Scientist: The target is 3-hydroxybutyryl-CoA dehydrogenase from Actinomycetes, with this sequence: MRTLVTDEAAAARTEEFASTVLGKQVVRCSDRSGFVVNALLVPYLLSAIRMVEAGFATVEDVDKAVVAGLSHPMGPLRLSDLVGLDTLKLIADKMFEEFKEPHYGPPPLLLRMVEAGQLGKKSGRGFYTY

The starting minibinder is: SFKEMLEELEEAGSSGSPHSMLWTAATFSLLLEVGDPNDPEDVRLVRRFQRRQHRKLRRNASNFSPESLRRISDLVDDLVDDFLRRNQ

The predicted pose of the binder on its target:
Amino acid sequence: MRTLVTDEAAAARTEEFASTVLGKQVVRCSDRSGFVVNALLVPYLLSAIRMVEAGFATVEDVDKAVVAGLSHPMGPLRLSDLVGLDTLKLIADKMFEEFKEPHYGPPPLLLRMVEAGQLGKKSGRGFYTY
Amino acid sequence: SFKEMLEELEEAGSSGSPHSMLWTAATFSLLLEVGDPNDPEDVRLVRRFQRRQHRKLRRNASNFSPESLRRISDLVDDLVDDFLRRNQ
Repeated sequence: MRTLVTDEAAAARTEEFASTVLGKQVVRCSDRSGFVVNALLVPYLLSAIRMVEAGFATVEDVDKAVVAGLSHPMGPLRLSDLVGLDTLKLIADKMFEEFKEPHYGPPPLLLRMVEAGQLGKKSGRGFYTY
Repeated sequence: SFKEMLEELEEAGSSGSPHSMLWTAATFSLLLEVGDPNDPEDVRLVRRFQRRQHRKLRRNASNFSPESLRRISDLVDDLVDDFLRRNQ
């Protein structure tokens, strides 16, 4: 299975678990929906960046595979550019400080792109040119 | 701009399928990190996005399970509430 990293299925399972198992606790968990979603979505985006950095696939190949294979409206590298690479780095840094888990650590490619001012769509260039 | 980001997200998720709307709601969570809850314009844009998602859910309701519609609607509302509670 190519989707060992978090994807649509992982997000759906998290929502189903919260709604099914926790009953009354769901009211309190719902106050944290944005945190839970981002805690799963950020590692997914960083994993896509690591694949590109490692030379496993090109930016376009990763996004095409995710769009075709998972039926996402937009692939992870395009989405990272939309969010902004500086914003993604900021969120990832905060989650790493909170959880100390390596998968929240921004990969070197992301760091170098941010330092170079390649911040995504808002800057005219990120993983894609705009 | 934050406005353009929200518009592009909405267009990417425009199919109105349960899958697309769930994806749109989940990725909305990331874009909310860009917005400033102390900026009245950003608050207005977030609430407009919320209203448009609710309208899209209503227009597509016959093609969805009632539980999926409720869960997506609740997720969008929870995300907006979280954004607004980010302290000013």

Colleague: All structures and binding effects here are computed, not measured, and may be mistaken.

Scientist: What do the binder changes Ser29→Asp and Leu79→Ile do?

Colleague: On helix 2, Ser29 hydrogen-bonds to the target's Gly34 backbone and Asn38 and touches Val37. On helix 4, Leu79 rests against target Ser33. The pair is expected to hurt. Asp29 loses both hydrogen bonds and Ile79 has no steady contact, so either could be responsible.

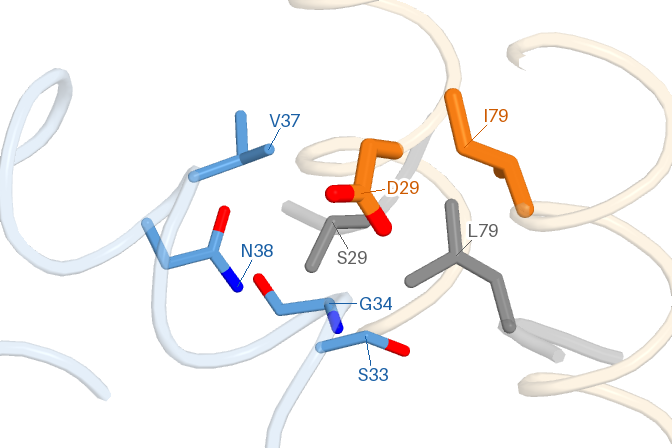
Ser29→Asp and Leu79→Ile near target Ser33, Gly34, Val37 and Asn38, with old side chains gray, new ones orange and target residues blue. The close-ups each come from a single predicted structure, whose polar contacts are dashed; a bond that most other predictions lack is treated as absent in the text.

Scientist: What about Leu9→Met with Val34→Trp?

Colleague: Leu9, on helix 1, grazes target Leu82, and Val34, on helix 2, meets target Thr87. This candidate is predicted to be strongly deleterious. Both new residues keep those partners, so the contacts explain little, though tryptophan may be too bulky here.

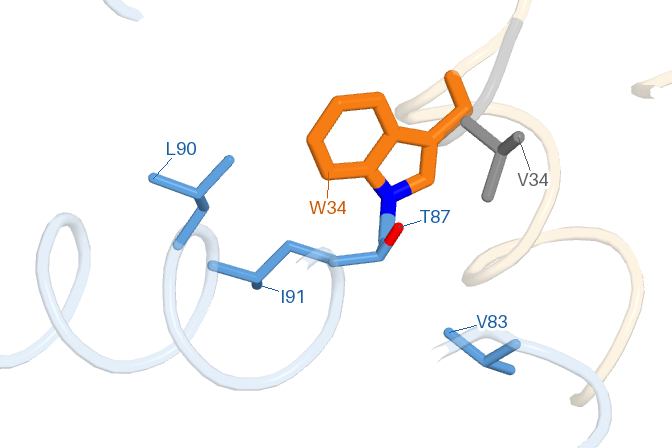
Val34→Trp beside target Val83, Thr87 and Ile91.

Scientist: And Leu30→Trp?

Colleague: Leu30 extends from helix 2 onto target Leu41 and Val83. The change is expected to hurt badly. The binder can no longer be placed reliably, perhaps because the large ring cannot fit this hydrophobic site.

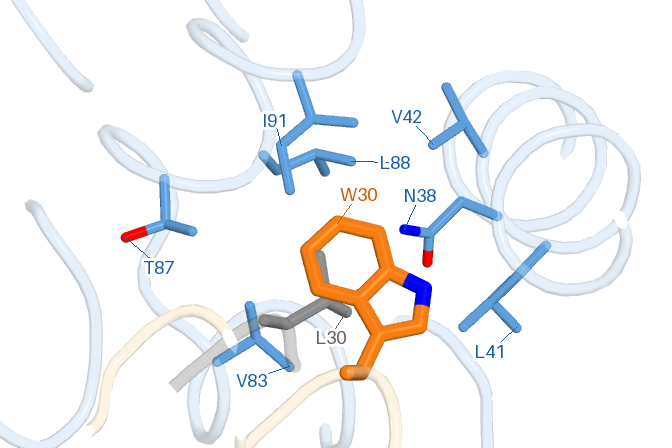
Leu30→Trp among target Asn38, Leu41, Val83 and Ile91.

Scientist: How does Gly13→Met fare?

Colleague: Gly13, on helix 1, only brushes target Pro73. Methionine is predicted to be highly deleterious. It lies against that proline, while binder Trp23 leaves target Met74 and gains Leu41 and Tyr44. The added bulk may disturb how the tryptophan sits.

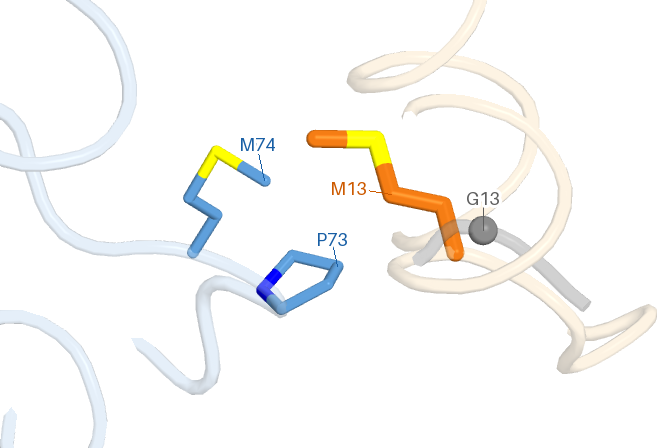
Gly13→Met next to target Pro73 and Met74.

Scientist: What happens with Glu8→Asp?

Colleague: Glu8, on helix 1, touches target Leu82 and forms a salt bridge with Lys121. Shortening it is predicted to be neutral. Aspartate keeps both interactions, suggesting that either acid can reach. The starting design remains the template, the best design so far.

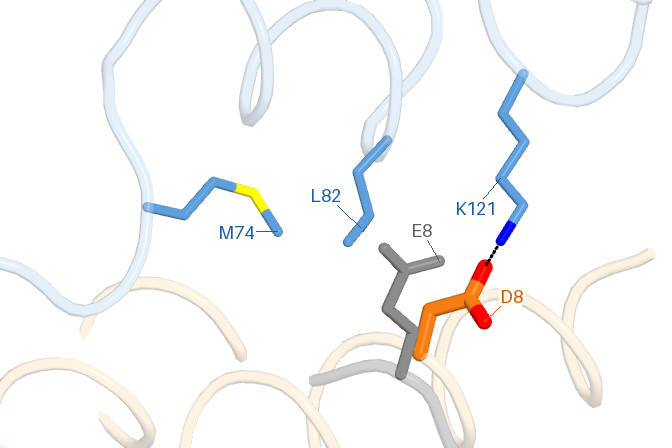
Glu8→Asp with target Leu82 and Lys121.

Scientist: Suppose Ala12→Leu, His19→Tyr, Ile72→Val and Asp82→Met come together?

Colleague: Ala12 skims target Pro73 and Met74, and Ile72 has no steady partner. His19, on helix 2, hydrogen-bonds to the target backbone at Leu70 and Ser71, as Asp82, on helix 4, does at Ser33 and Gly34. The set is expected to hurt greatly. Leu12 presses on target Met74, Tyr19 trades its bond to target Ser71 for one to His72, and Met82 touches target Asp31 and Arg32 without hydrogen bonding. Losing the acid's bonds is a plausible cause, but no change is isolated.

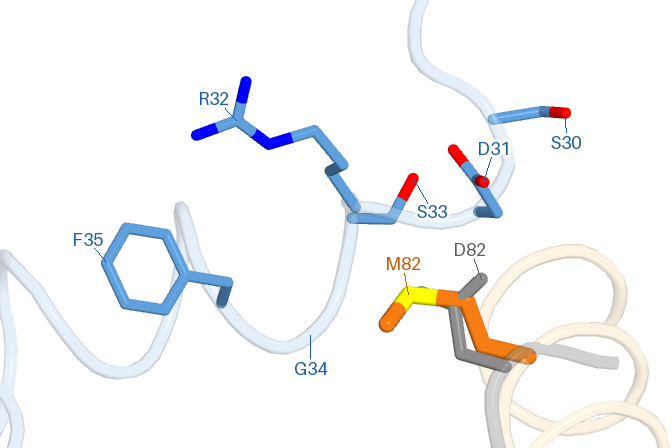
Asp82→Met along target Ser30 through Phe35.

Scientist: What does Glu33→Ala do?

Colleague: Glu33, on helix 2, hydrogen-bonds to target Asn38 and leans on Ile91. Trimming it is predicted to be deleterious. Alanine keeps only the isoleucine contact, which suggests that the polar tip contributes.

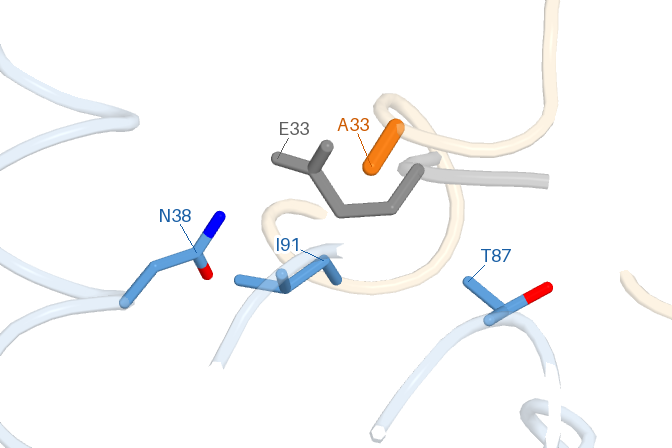
Glu33→Ala near target Asn38, Thr87 and Ile91.

Scientist: And Val34→Ala with Asp82→Glu?

Colleague: Val34 sits against target Thr87, and Asp82 bonds to the target's Ser33 and Gly34 backbone. This pair is expected to help, and it becomes the template. Glu82 keeps those bonds and also lies along target Asp31, Arg32 and Ser33, while Ala34 makes only light contact. Binder Glu33 exchanges its bond to target Asn38 for a salt bridge with Lys94, and binder Leu30 now touches that asparagine. The longer acid, the smaller residue at 34, or both may improve the fit.

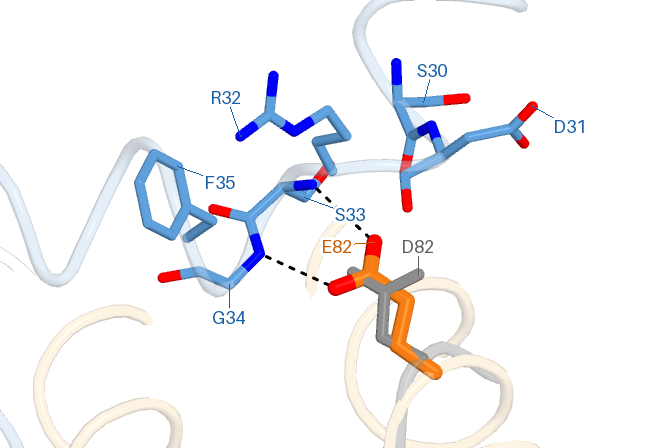
Asp82→Glu beside target Asp31, Arg32, Ser33 and Gly34.

Scientist: How does Leu30→Val compare with that template?

Colleague: Leu30 contacts target Asn38, Leu41 and Val83. Valine is expected to hurt. It retains a backbone hydrogen bond to the asparagine and both hydrophobic partners, but stops packing against the asparagine. It is probably too short to fill the site.

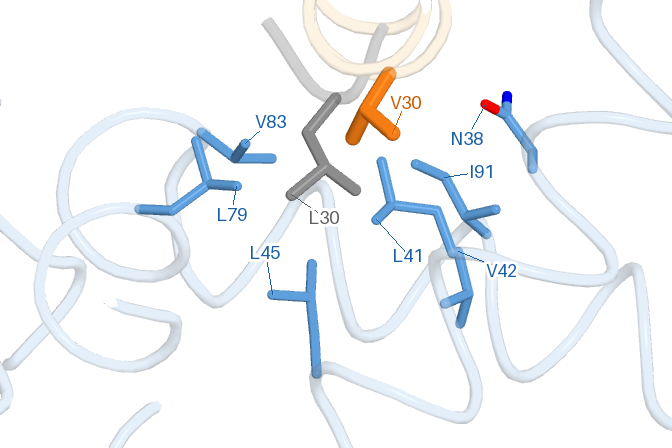
Leu30→Val among target Asn38, Leu41 and Val83.

Scientist: What about Ser29→Asn?

Colleague: Ser29 bonds to target Gly34 and Asn38 while touching Val37. The swap is predicted to be deleterious. Asparagine keeps the bonds but loses the valine contact, and binder Leu30 no longer rests on target Asn38. Serine's small size may matter as well as its polarity.

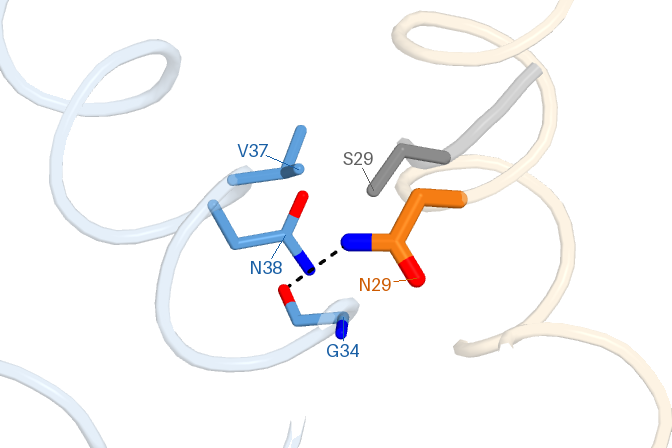
Ser29→Asn by target Gly34, Val37 and Asn38.

Scientist: What comes of Ala26→Met?

Colleague: Ala26, on helix 2, scarcely reaches target Val37 and Leu41. The change is predicted to be beneficial and is carried forward. Methionine settles against both, so its flexible, nonpolar chain probably fills space that alanine leaves empty.

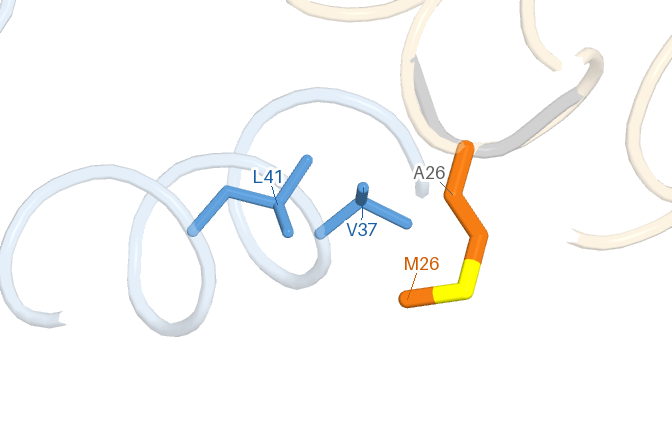
Ala26→Met facing target Val37 and Leu41.

Scientist: And the combination of Glu8→Asn, Trp23→His, Asp78→Asn and Glu82→Gln?

Colleague: Glu8 pairs with target Lys121, and Trp23, on helix 2, covers target His72, Pro73 and Met74. Asp78 grazes target Ser33, while Glu82 bonds to the target backbone from Arg32 to Gly34. This candidate is expected to hurt severely. Asn8 loses the salt bridge, His23 trades target Met74 for Leu79, and Asn78 meets target Ser30. Gln82 bonds to target Asp31 and Gly34 instead. The smaller ring and the lost charges could each contribute.

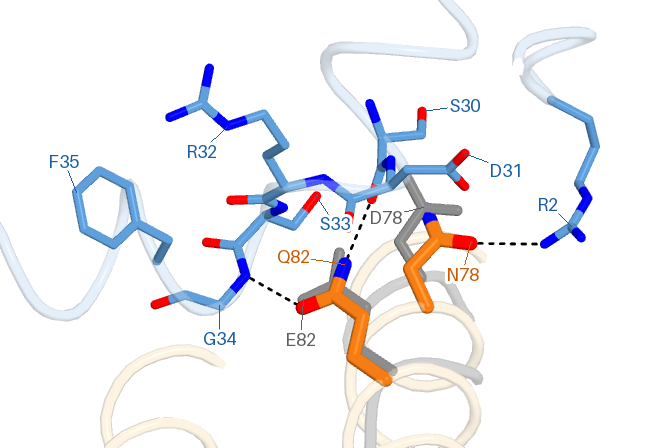
Glu82→Gln and Asp78→Asn near target Ser30 through Phe35.

Scientist: How about the binder's Leu79→Tyr?

Colleague: That leucine rests on target Ser33. Tyrosine is predicted to be deleterious. It also reaches target Gly34, but binder Met26 loses target Leu41 and binder Ser29 loses target Val37. The ring may gain its local contact at the expense of helix 2.

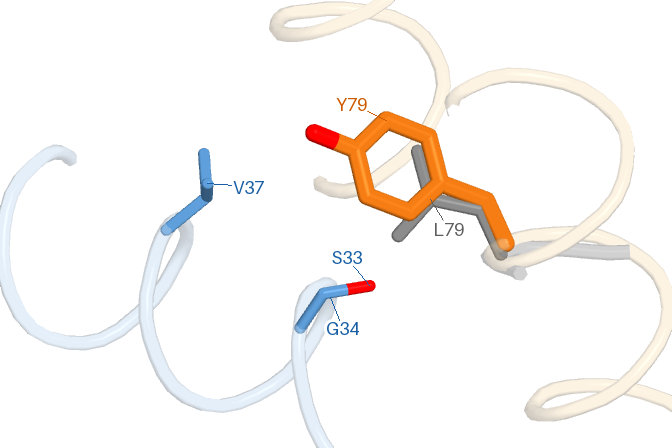
Leu79→Tyr with target Ser33, Gly34 and Val37.

Scientist: What if Glu7→Asp, Ser20→Thr, Thr27→Ala and Leu84→Glu are combined?

Colleague: Glu7 and Leu84 have no lasting target contact. On helix 2, Ser20 brushes target Pro73 and Thr27 meets target Leu79. Together the changes are expected to help, and all four enter the template. Their own partners stay the same, while binder Leu31 gains target Leu82, binder Asp78 bonds to target Ser33, and binder Glu82 gives up some contact. Alanine may suit the nonpolar leucine better than threonine does, but the credit cannot be assigned.

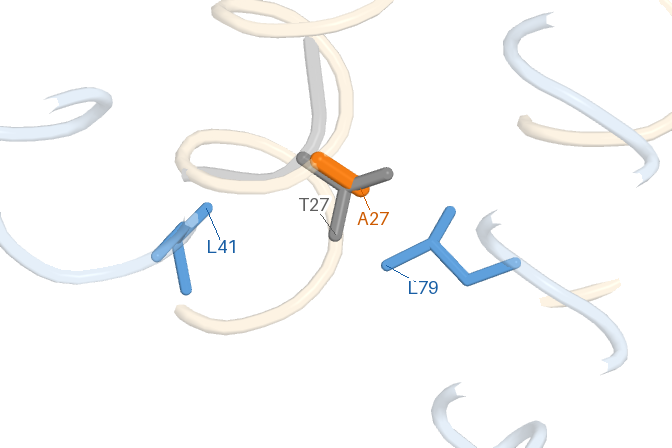
Thr27→Ala beside target Leu41 and Leu79.

Scientist: What do Glu8→Gln and Trp23→Ser do?

Colleague: Glu8 has its salt bridge to target Lys121, and Trp23 now spans target His72, Pro73, Met74 and Leu79. The pair is predicted to be strongly deleterious. Gln8 hydrogen-bonds to the lysine instead, Ser23 reaches neither the methionine nor the leucine, and binder His19 loses its bond to target Leu70. Removing the broad ring likely uncovers hydrophobic surface, though the missing charge may also count.

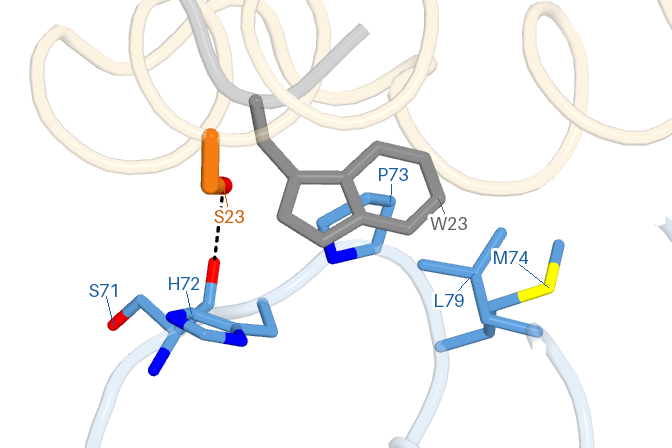
Trp23→Ser near target His72, Pro73, Met74 and Leu79.

Scientist: And Leu9→Asp, Ser29→Ala, Leu30→Asn and Ala34→Leu?

Colleague: Leu9 and Ala34 touch the target lightly, Ser29 bonds to target Gly34 and Asn38, and Leu30 nestles among target Asn38, Leu41, Leu79 and Val83. These changes are expected to hurt a great deal. No dependable bound arrangement emerges, so the new contacts are unknown. A polar residue in the hydrophobic site and the loss of serine's hydroxyl are both possible causes.

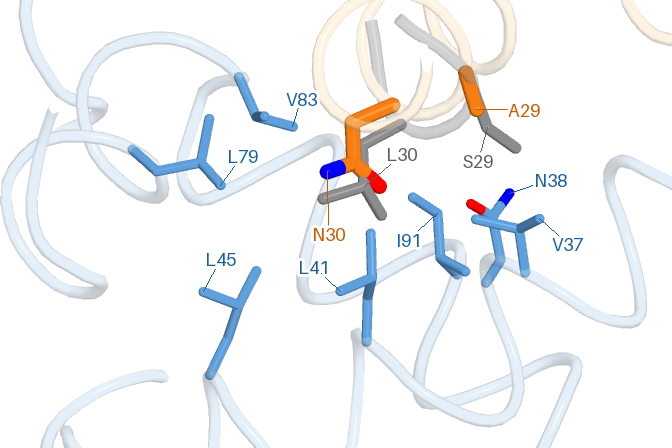
Leu30→Asn and Ser29→Ala, overlaid on the template's pose, with target Val37, Asn38, Leu41 and Val83.

Scientist: How do Ser17→Thr, His19→Ser, Leu31→Ala and Ser62→Gly fare?

Colleague: Neither original serine steadily touches the target. His19 bonds to the target's Leu70 and Ser71 backbone, and Leu31 lies against target Leu82 and Val83. The candidate is predicted to be neutral, so the template stays. Ser19 and Ala31 keep only faint contact, but binder Met5, Leu9 and Ala12 gain packing on target Val83, Leu82 and Pro73, respectively. Helix 1 may be compensating.

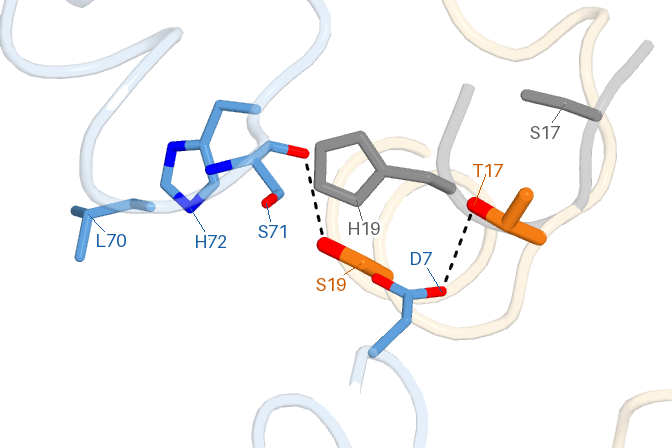
His19→Ser and Ser17→Thr by target Leu70, Ser71 and His72.

Scientist: What about Glu8→His, Leu9→Met, Glu33→Trp and Glu82→Ser?

Colleague: Glu8 and Glu33 pair with target Lys121 and Lys94, Leu9 grazes target Leu82, and Glu82 bonds to target Ser33 and Gly34. The set is expected to hurt. His8 and Trp33 still contact their lysines but form no salt bridges, Met9 stays peripheral, and Ser82 loses the backbone bonds. Removal of the acids probably matters, though their shares cannot be separated.

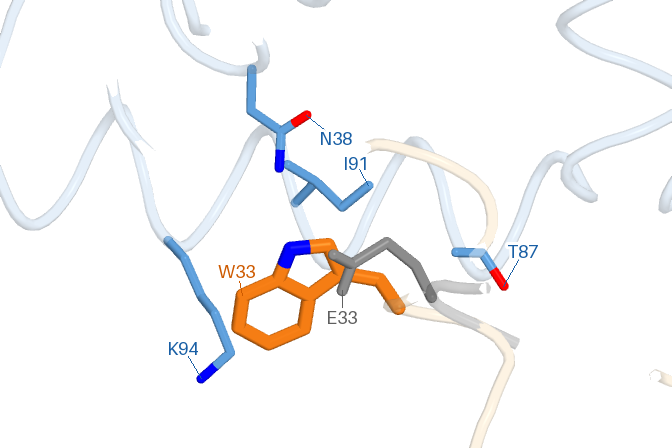
Glu33→Trp among target Asn38, Thr87, Ile91 and Lys94.

Scientist: Which design comes out best overall?

Colleague: It carries Glu7→Asp, Ser20→Thr, Ala26→Met, Thr27→Ala, Val34→Ala, Asp82→Glu and Leu84→Glu. It is predicted to be far better than the start, with a confidently modelled interface. Its sequence is: SFKEMLDELEEAGSSGSPHTMLWTAMAFSLLLEAGDPNDPEDVRLVRRFQRRQHRKLRRNASNFSPESLRRISDLVDDLVDEFERRNQ

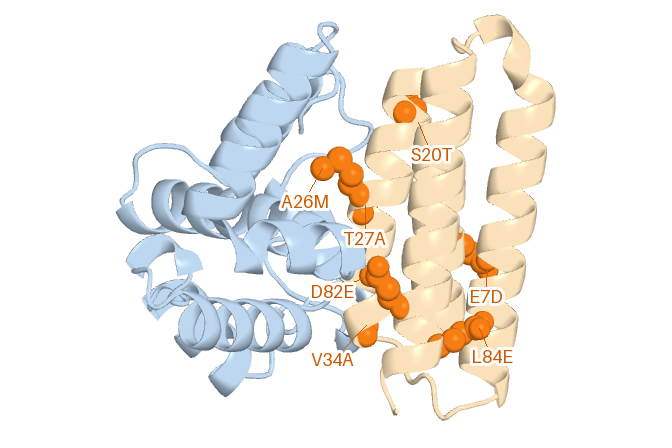
The whole final complex, with the target pale blue, the binder pale orange and side chains that differ from the start as orange spheres.

Scientist: So what does this target want from a binder?

Colleague: The predictions favor a closely fitted hydrophobic face on helix 2. Trp23 covers the target's His72 to Met74 loop, Met26 reaches target Val37 and Leu41, and Leu30 sits among target Leu41, Leu79 and Val83. Single changes give the clearest support for methionine over alanine at 26, and for leucine over valine or tryptophan at 30. Alanines at binder positions 27 and 34 fit too, although each arrives with other changes.

Around that face, the predictions favor a small hydrogen-bonding serine at 29, glutamate at 33 near target Lys94, and either acid at 8 near target Lys121. On helix 4, they favor glutamate at 82 against the target's Ser33 and Gly34 backbone, again on evidence from combined changes. Binder His19 and Leu31 appear more replaceable.

They disfavor bulk at binder positions 13 and 79, and probably at 34, along with candidates that shrink Trp23 or remove the interface acids. An added contact seems most useful when it fills a gap and leaves the neighboring packing intact.